# Mutating a nanobody against an Hpt domain

The target is an Hpt domain protein from Planctomycetota, and the sequence used here may be just one domain of it. The site is mostly helical, with an acid-rich stretch that also carries nonpolar side chains and a second stretch containing several glycines and basic residues. The binder is a nanobody, a single antibody domain with three binding loops, CDR1 to CDR3.

Target sequence: MNSAVAAKRVLVSQLLAEDADMRDIVEEFVAGLDARVAELRAAYDRLDWDNLAMFAHRLKGAGGSYGYPDIGRIGAALEADFRVRRGDNFGAAIAELDELVRAARAGLSVR

Starting nanobody sequence: DVQLQASGGGSVQAGGSLRLSCVASQNIFKDFLVGWYRQVPGSQRERVALIVENKIDYAGSVEGRFTISRDNAKNSIYLQMNNLKPEDSAVYYCRATGDGDYWGQGTQVTVSS

Predicted complex (target, then binder):
Amino acid sequence: MNSAVAAKRVLVSQLLAEDADMRDIVEEFVAGLDARVAELRAAYDRLDWDNLAMFAHRLKGAGGSYGYPDIGRIGAALEADFRVRRGDNFGAAIAELDELVRAARAGLSVR
Amino acid sequence: DVQLQASGGGSVQAGGSLRLSCVASQNIFKDFLVGWYRQVPGSQRERVALIVENKIDYAGSVEGRFTISRDNAKNSIYLQMNNLKPEDSAVYYCRATGDGDYWGQGTQVTVSS
Repeated sequence: MNSAVAAKRVLVSQLLAEDADMRDIVEEFVAGLDARVAELRAAYDRLDWDNLAMFAHRLKGAGGSYGYPDIGRIGAALEADFRVRRGDNFGAAIAELDELVRAARAGLSVR
Repeated sequence: DVQLQASGGGSVQAGGSLRLSCVASQNIFKDFLVGWYRQVPGSQRERVALIVENKIDYAGSVEGRFTISRDNAKNSIYLQMNNLKPEDSAVYYCRATGDGDYWGQGTQVTVSS
């Protein structure tokens, strides 16, 4: 089945597009994204604002480094909220991040 | 704004060693993709050595001869280059990529036979 009609988003890493030899590193990053999301959820359940801000900061930097600026944008937005102890947008941000993780995995299959 | 300053280049005979340094104006090397690229006139920049979070990746042509290291307290990364060959002659650039993409100004390495 051609998935062009059903599929919405494919994210190709800018680092991988720049240098095909980086594929293993980018694949490892994408494979680890579920764990980063779980880490954010666990810290949010505890309202651990300091760790939330730190985890979001790391997601911001890692998103940019591995060539996924949209993931980095979510990290930046979450970091800004967490530094002022805001969490109102957490559910929406995590939902968007879950979609970006799916899109990043799809991008690895495209080659 | 992040600024990177590369240094340590020079001229050496084949088989010699050099150590490159790159100092960042901010404490950024902990969380970013950081490392070294090189460029020979008429060619594209090529990867030499990277640290991505805590993983190190070397280009095959330099593995075993070059060692990248990081000193977060000094906001610095280094490239120890041993057993240099004429084909290692290039301008070497440090790079940091994360929420921006920053490059040093380059430092010339020249290896004569």

All structures and binding outcomes here are computed, and none has been measured. Numbering runs sequentially along each chain and follows no antibody scheme. Each mutant is made from, and compared with, the best design so far, called the parent.

## D31T and R95K

The first mutant combines D31T in CDR1 with R95K in CDR3, and the pair is predicted to be very harmful. In the parent, D31 hydrogen-bonds to target H57 and R95 forms a salt bridge with target E18. Threonine removes a negative charge, while lysine keeps a positive one but has less reach than arginine. The mutant cannot be placed reliably on the target, and the blame cannot be divided between the mutations.

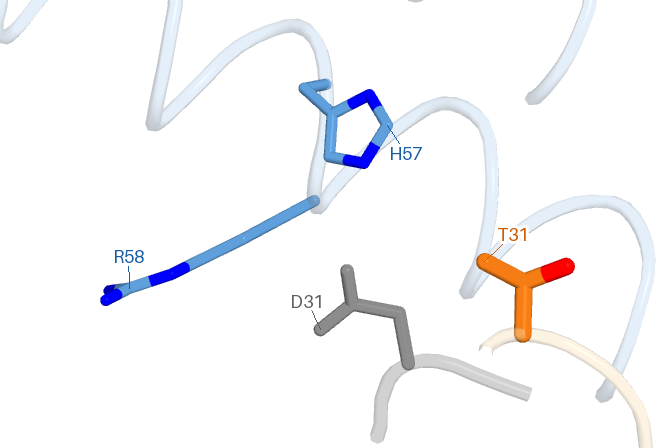
D31T near target H57 and R58, with the old side chain in gray, the new one in orange and target residues in blue. Only one of the repeated predictions is pictured each time, with dashes for its possible hydrogen bonds; the description keeps to bonds found in a majority of the models.

## L33H and G98D

Computed binding goes down with L33H in CDR1 and G98D in CDR3. The parent's L33 rests against target L15 and S65, and its backbone hydrogen-bonds to S65. G98 only grazes target G61, G64 and S65. Both mutations add polar groups close to the target, which may be costly, but the mutant's position is too uncertain to show what either does.

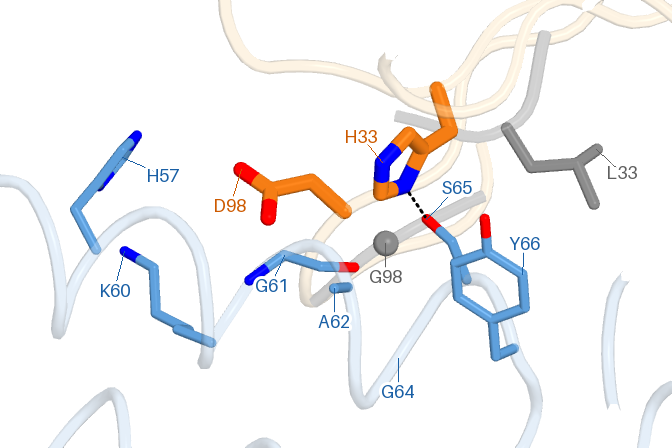
L33H and G98D with target H57, K60, G61, A62, G64, S65 and Y66.

## L50Q

L50Q, in CDR2, is predicted to be harmful. Leucine and glutamine both lie against target M22, so the contacts alone do not explain the decline. A polar amide is probably a poorer neighbor for methionine than a hydrocarbon is. The parent keeps L50.

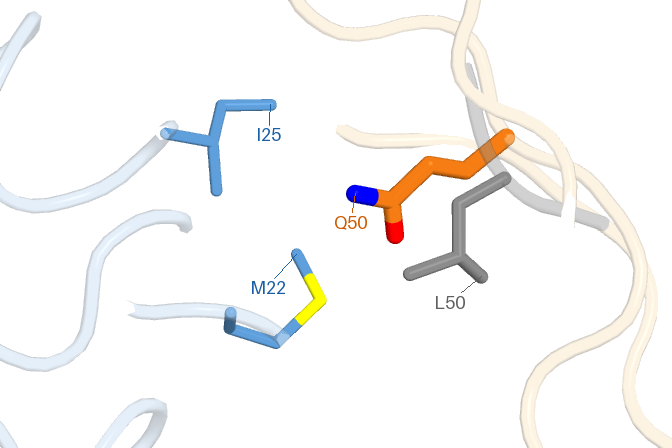
L50Q beside target M22 and I25.

## V52I

The CDR2 mutation V52I is predicted to be helpful. Valine touches target I25 and Y66, and isoleucine keeps those contacts while also reaching S65. Its extra carbon seems to fill spare room without changing the nonpolar, branched character of the side chain. This mutant becomes the parent.

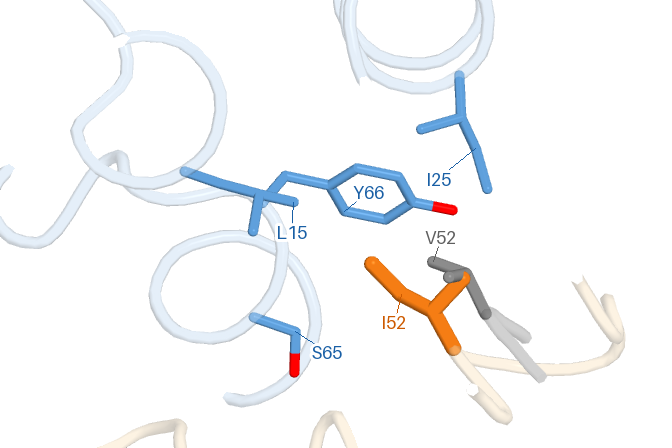
V52I among target L15, I25, S65 and Y66.

## T97K

With T97K in CDR3, computed binding goes up sharply. In the current parent, T97 only brushes target S65. Lysine makes a backbone hydrogen bond to S65 and also hydrogen-bonds to target Q14. A long, flexible side chain ending in a hydrogen-bond donor appears to reach a partner that threonine cannot. K97 is carried forward alongside I52.

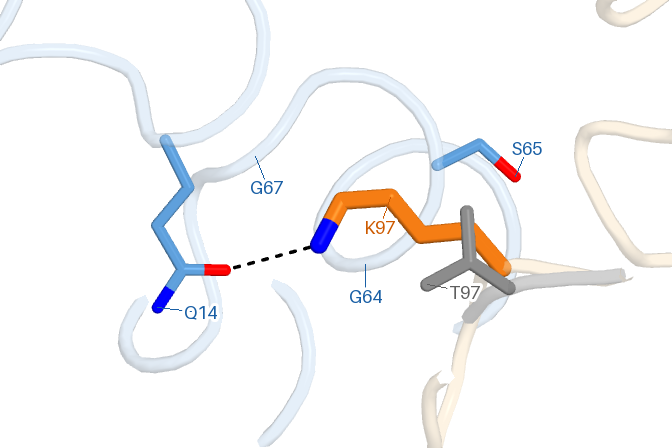
T97K with target Q14, G64, S65 and G67.

## K97V

Changing the same position again, with K97V, is predicted to be harmful. Valine retains the backbone hydrogen bond to target S65, but its short hydrocarbon side chain cannot replace the bond to Q14. This suggests that lysine's advantage lies in its side chain, and that the backbone bond is not enough. K97 stays.

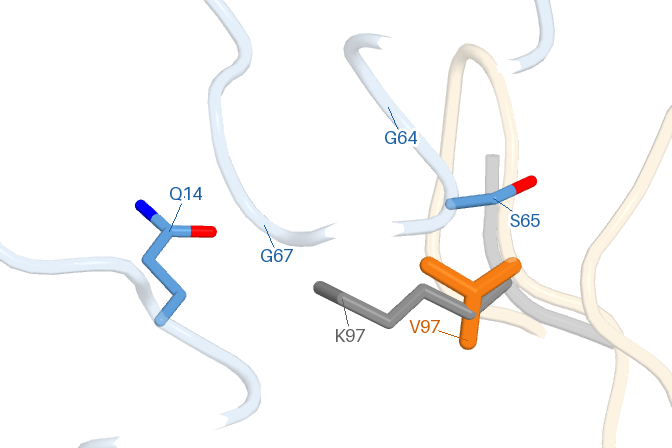
K97V with target Q14, G64, S65 and G67.

## L33Q

L33Q, in CDR1, makes computed binding go down. Glutamine keeps leucine's contact and backbone hydrogen bond with target S65, and adds a hydrogen bond to the S65 backbone. Contact with target L15 is lost, while elsewhere nanobody D57 comes to touch target M22.

An added hydrogen bond need not be a net gain, because a polar group must shed water to make it. That cost may well outweigh the benefit at this partly nonpolar spot, and the parent keeps L33.

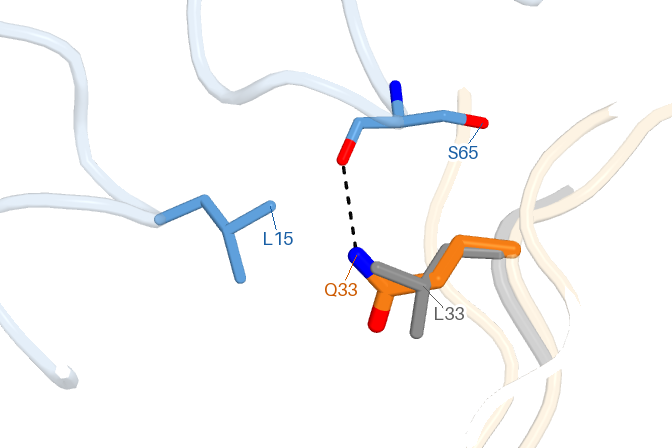
L33Q beside target L15 and S65.

## I52Y

The CDR2 mutation I52Y is predicted to be very harmful. Tyrosine still meets target I25 and Y66 but loses isoleucine's contact with S65. The changes spread further: nanobody L33 parts from target L15, E53 no longer lies against target Y66, and K97 loses its hydrogen bond to target Q14, though it gains contact with S65. The ring is probably too large for a space that suits isoleucine, and shifts the surrounding interface. I52 stays.

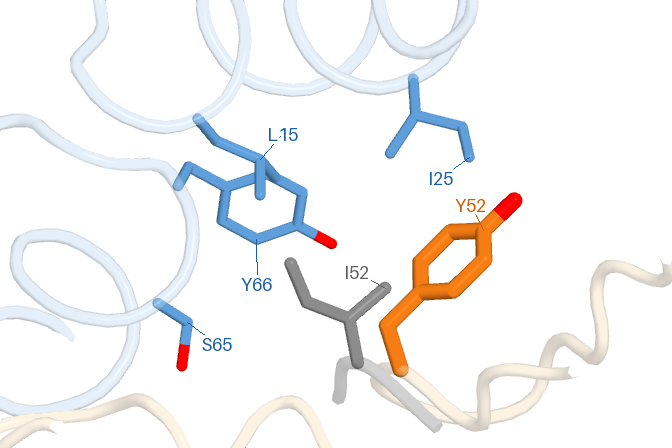
I52Y among target L15, I25, S65 and Y66.

## R95M

Computed binding goes down steeply with R95M in CDR3. Methionine is long but uncharged, so the salt bridge to target E18 disappears, and no stable contact replaces it. Nanobody K97 also loses its hydrogen bond to target Q14. R95 may therefore both supply a charge pair and help position the rest of the loop. It is retained.

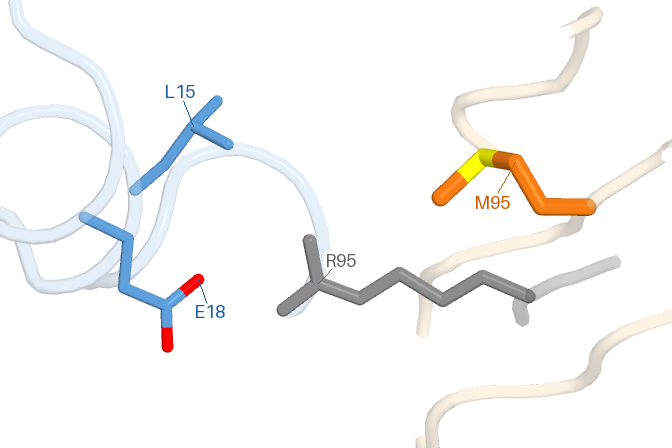
R95M near target L15 and E18.

## K97S

K97S, in CDR3, is predicted to be harmful. Like valine, serine keeps the backbone hydrogen bond to target S65 and loses the bond to Q14. Serine can donate a hydrogen bond, so polarity alone seems insufficient. Threonine, valine and serine are all short, which points to reach as part of lysine's advantage. The parent is unchanged.

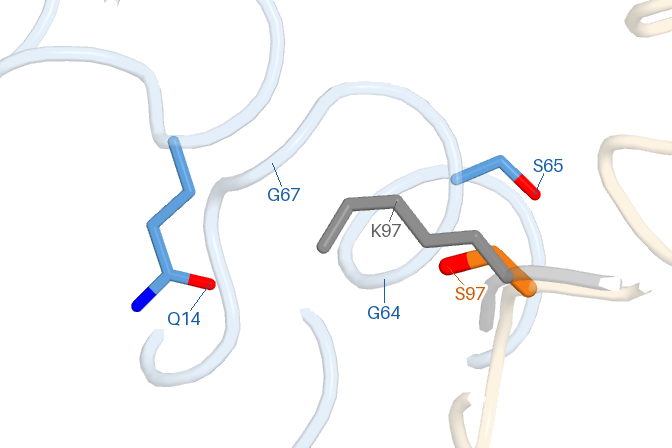
K97S with target Q14, G64, S65 and G67.

## G98S and D99I

Together, the neighboring CDR3 mutations G98S and D99I are predicted to be helpful. G98 makes only glancing contact with target G64 and S65, whereas serine hydrogen-bonds to the backbone of target G61. D99 formed a salt bridge with target K60 in the starting design but has no lasting contact in the current parent. Isoleucine settles against target G72 and R73.

Target glycines leave the helix backbone accessible, which may suit both a small polar group and a nonpolar side chain lying across the surface. Neither mutation is tested alone, so the credit belongs to the pair. Both enter the parent.

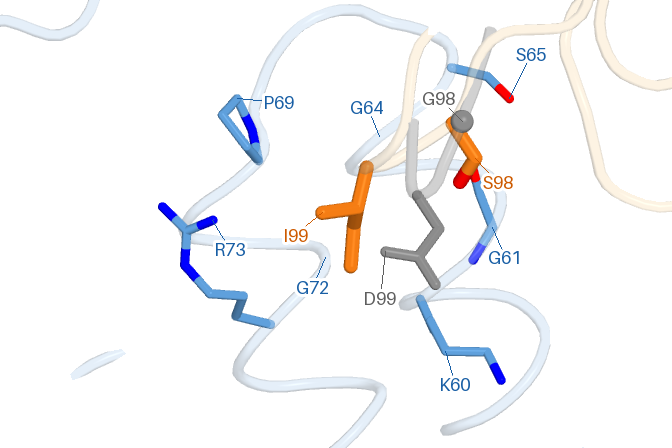
G98S and D99I with target K60, G61, G64, S65, P69, G72 and R73.

## L33M

L33M, in CDR1, is predicted to be harmless, with computed binding about level. Methionine keeps the contact and backbone hydrogen bond with target S65 but does not touch L15. Glutamine also lost L15 and fared worse, so nonpolar character seems to matter more here than that particular contact. With no clear gain, the parent keeps L33.

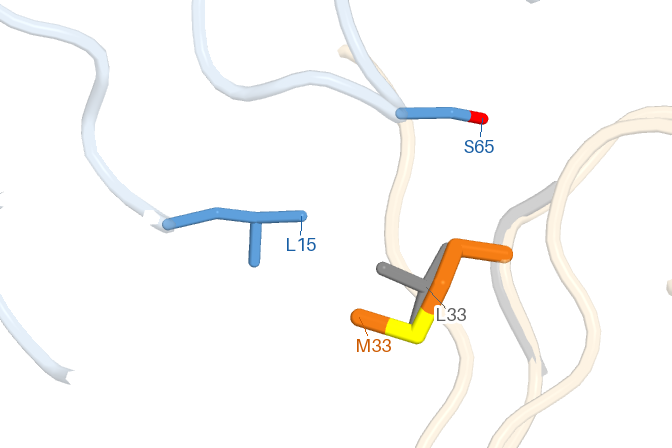
L33M beside target L15 and S65.

## I52R and E53L

The CDR2 pair I52R and E53L sends computed binding far down. In the parent, I52 nestles against target I25, S65 and Y66. E53 forms a salt bridge with target R36, and both touches and hydrogen-bonds to Y66. The mutant puts a long, charged side chain in a largely nonpolar space and removes the acid next door. Either could be damaging, but no dependable bound arrangement emerges to distinguish them. Neither is kept.

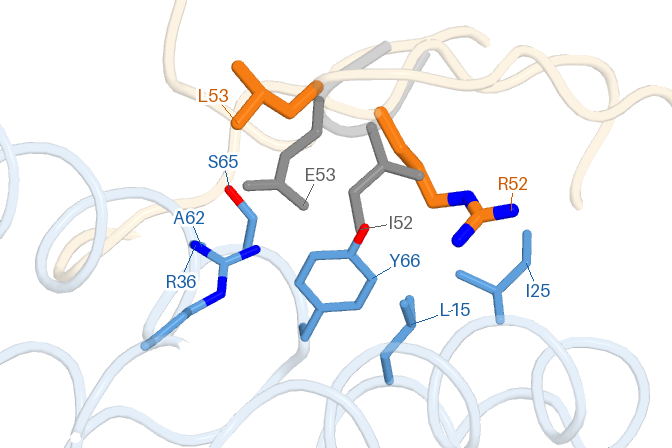
I52R and E53L, overlaid on the parent's pose, with target L15, I25, R36, A62, S65 and Y66.

## R95N

R95N, in CDR3, is predicted to be very harmful. Asparagine is polar but short and neutral, and it forms no persistent contact in place of the salt bridge to target E18. Nanobody K97 again loses its bond to target Q14, and D31 loses its hydrogen bond and contact with target H57. A gained contact between nanobody K55 and target E28 does not compensate. With both a polar and a nonpolar replacement faring badly, arginine's charge and reach look important, and R95 stays.

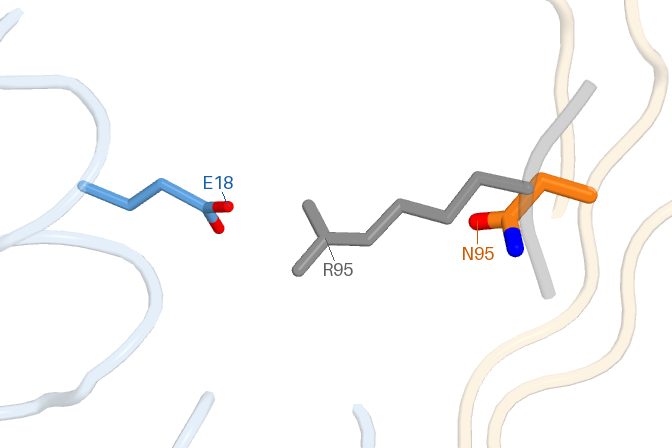
R95N near target E18.

## S98L

Computed binding goes down heavily with S98L in CDR3. Leucine lies against target K60 and G61 but cannot make serine's hydrogen bond to the G61 backbone. Glycine lacked that bond too, so its loss may be only part of the cost, and leucine's bulk could also crowd the loop against the helix. The parent keeps S98.

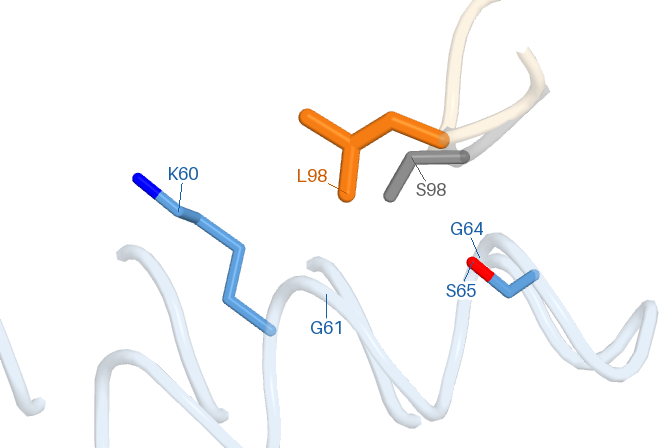
S98L with target K60, G61, G64 and S65.

## E53W

The CDR2 mutation E53W is predicted to be harmful. Tryptophan spreads over target G61, A62 and Y66 but gives up glutamate's salt bridge with R36 and hydrogen bond to Y66. Elsewhere, nanobody K97 gains contact with target Q14, while D31 no longer rests against target H57 and I52 parts from target S65. Broad surface contact apparently cannot replace well-matched polar interactions here, and E53 stays.

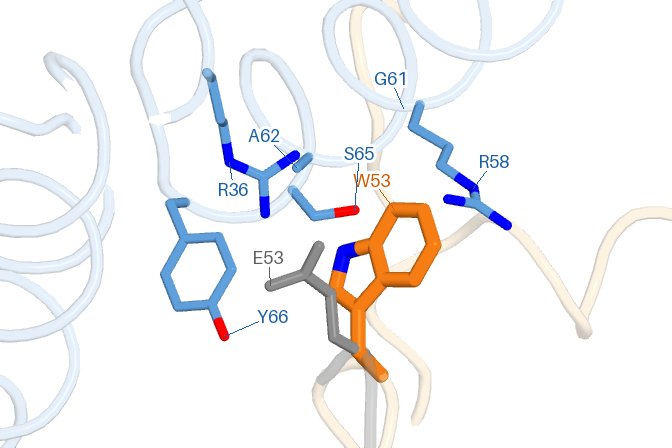
E53W with target R36, R58, G61, A62, S65 and Y66.

## The resulting design

The best design carries V52I, T97K, G98S and D99I. It is predicted to bind far better than the starting nanobody, and its interface is modelled with confidence.

Final nanobody sequence: DVQLQASGGGSVQAGGSLRLSCVASQNIFKDFLVGWYRQVPGSQRERVALIIENKIDYAGSVEGRFTISRDNAKNSIYLQMNNLKPEDSAVYYCRAKSIGDYWGQGTQVTVSS

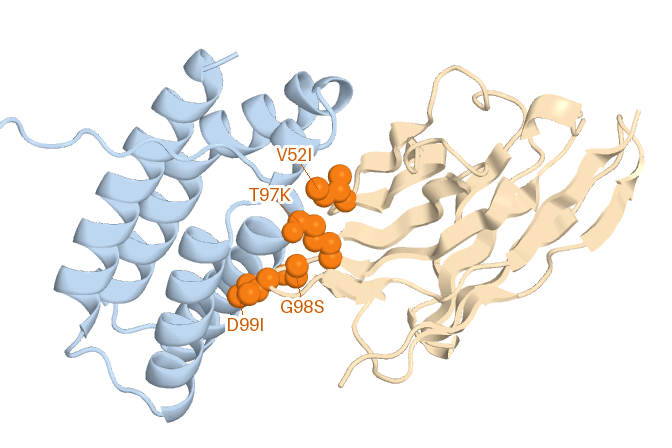
The whole final complex, with the target in pale blue, the nanobody in pale orange and the side chains that differ from the start as orange spheres.

## What this target wants from a binder

The predictions favor medium-sized nonpolar side chains facing target L15, M22, I25, S65 and Y66: leucine or methionine at nanobody position 33, leucine at 50 and isoleucine at 52. Glutamine at 33 or 50 and a bulky ring at 52 are best avoided.

They also favor polar side chains with the charge and length to meet specific partners: R95 for target E18, K97 for target Q14, and E53 for target R36 and Y66. Neutral replacements at 95, short ones at 97 and tryptophan at 53 all lower computed binding. At the target's glycine-rich stretch, the favored pair is a small S98 bonding to the G61 backbone and a nonpolar I99 against G72 and R73, with leucine at 98 to be avoided.

The modelled interface also includes nanobody D31 with target H57, framework R47 with target D19, D21 and M22, K55 with target E28, and D57 with target I25. None of these is mutated alone, so their individual importance remains open.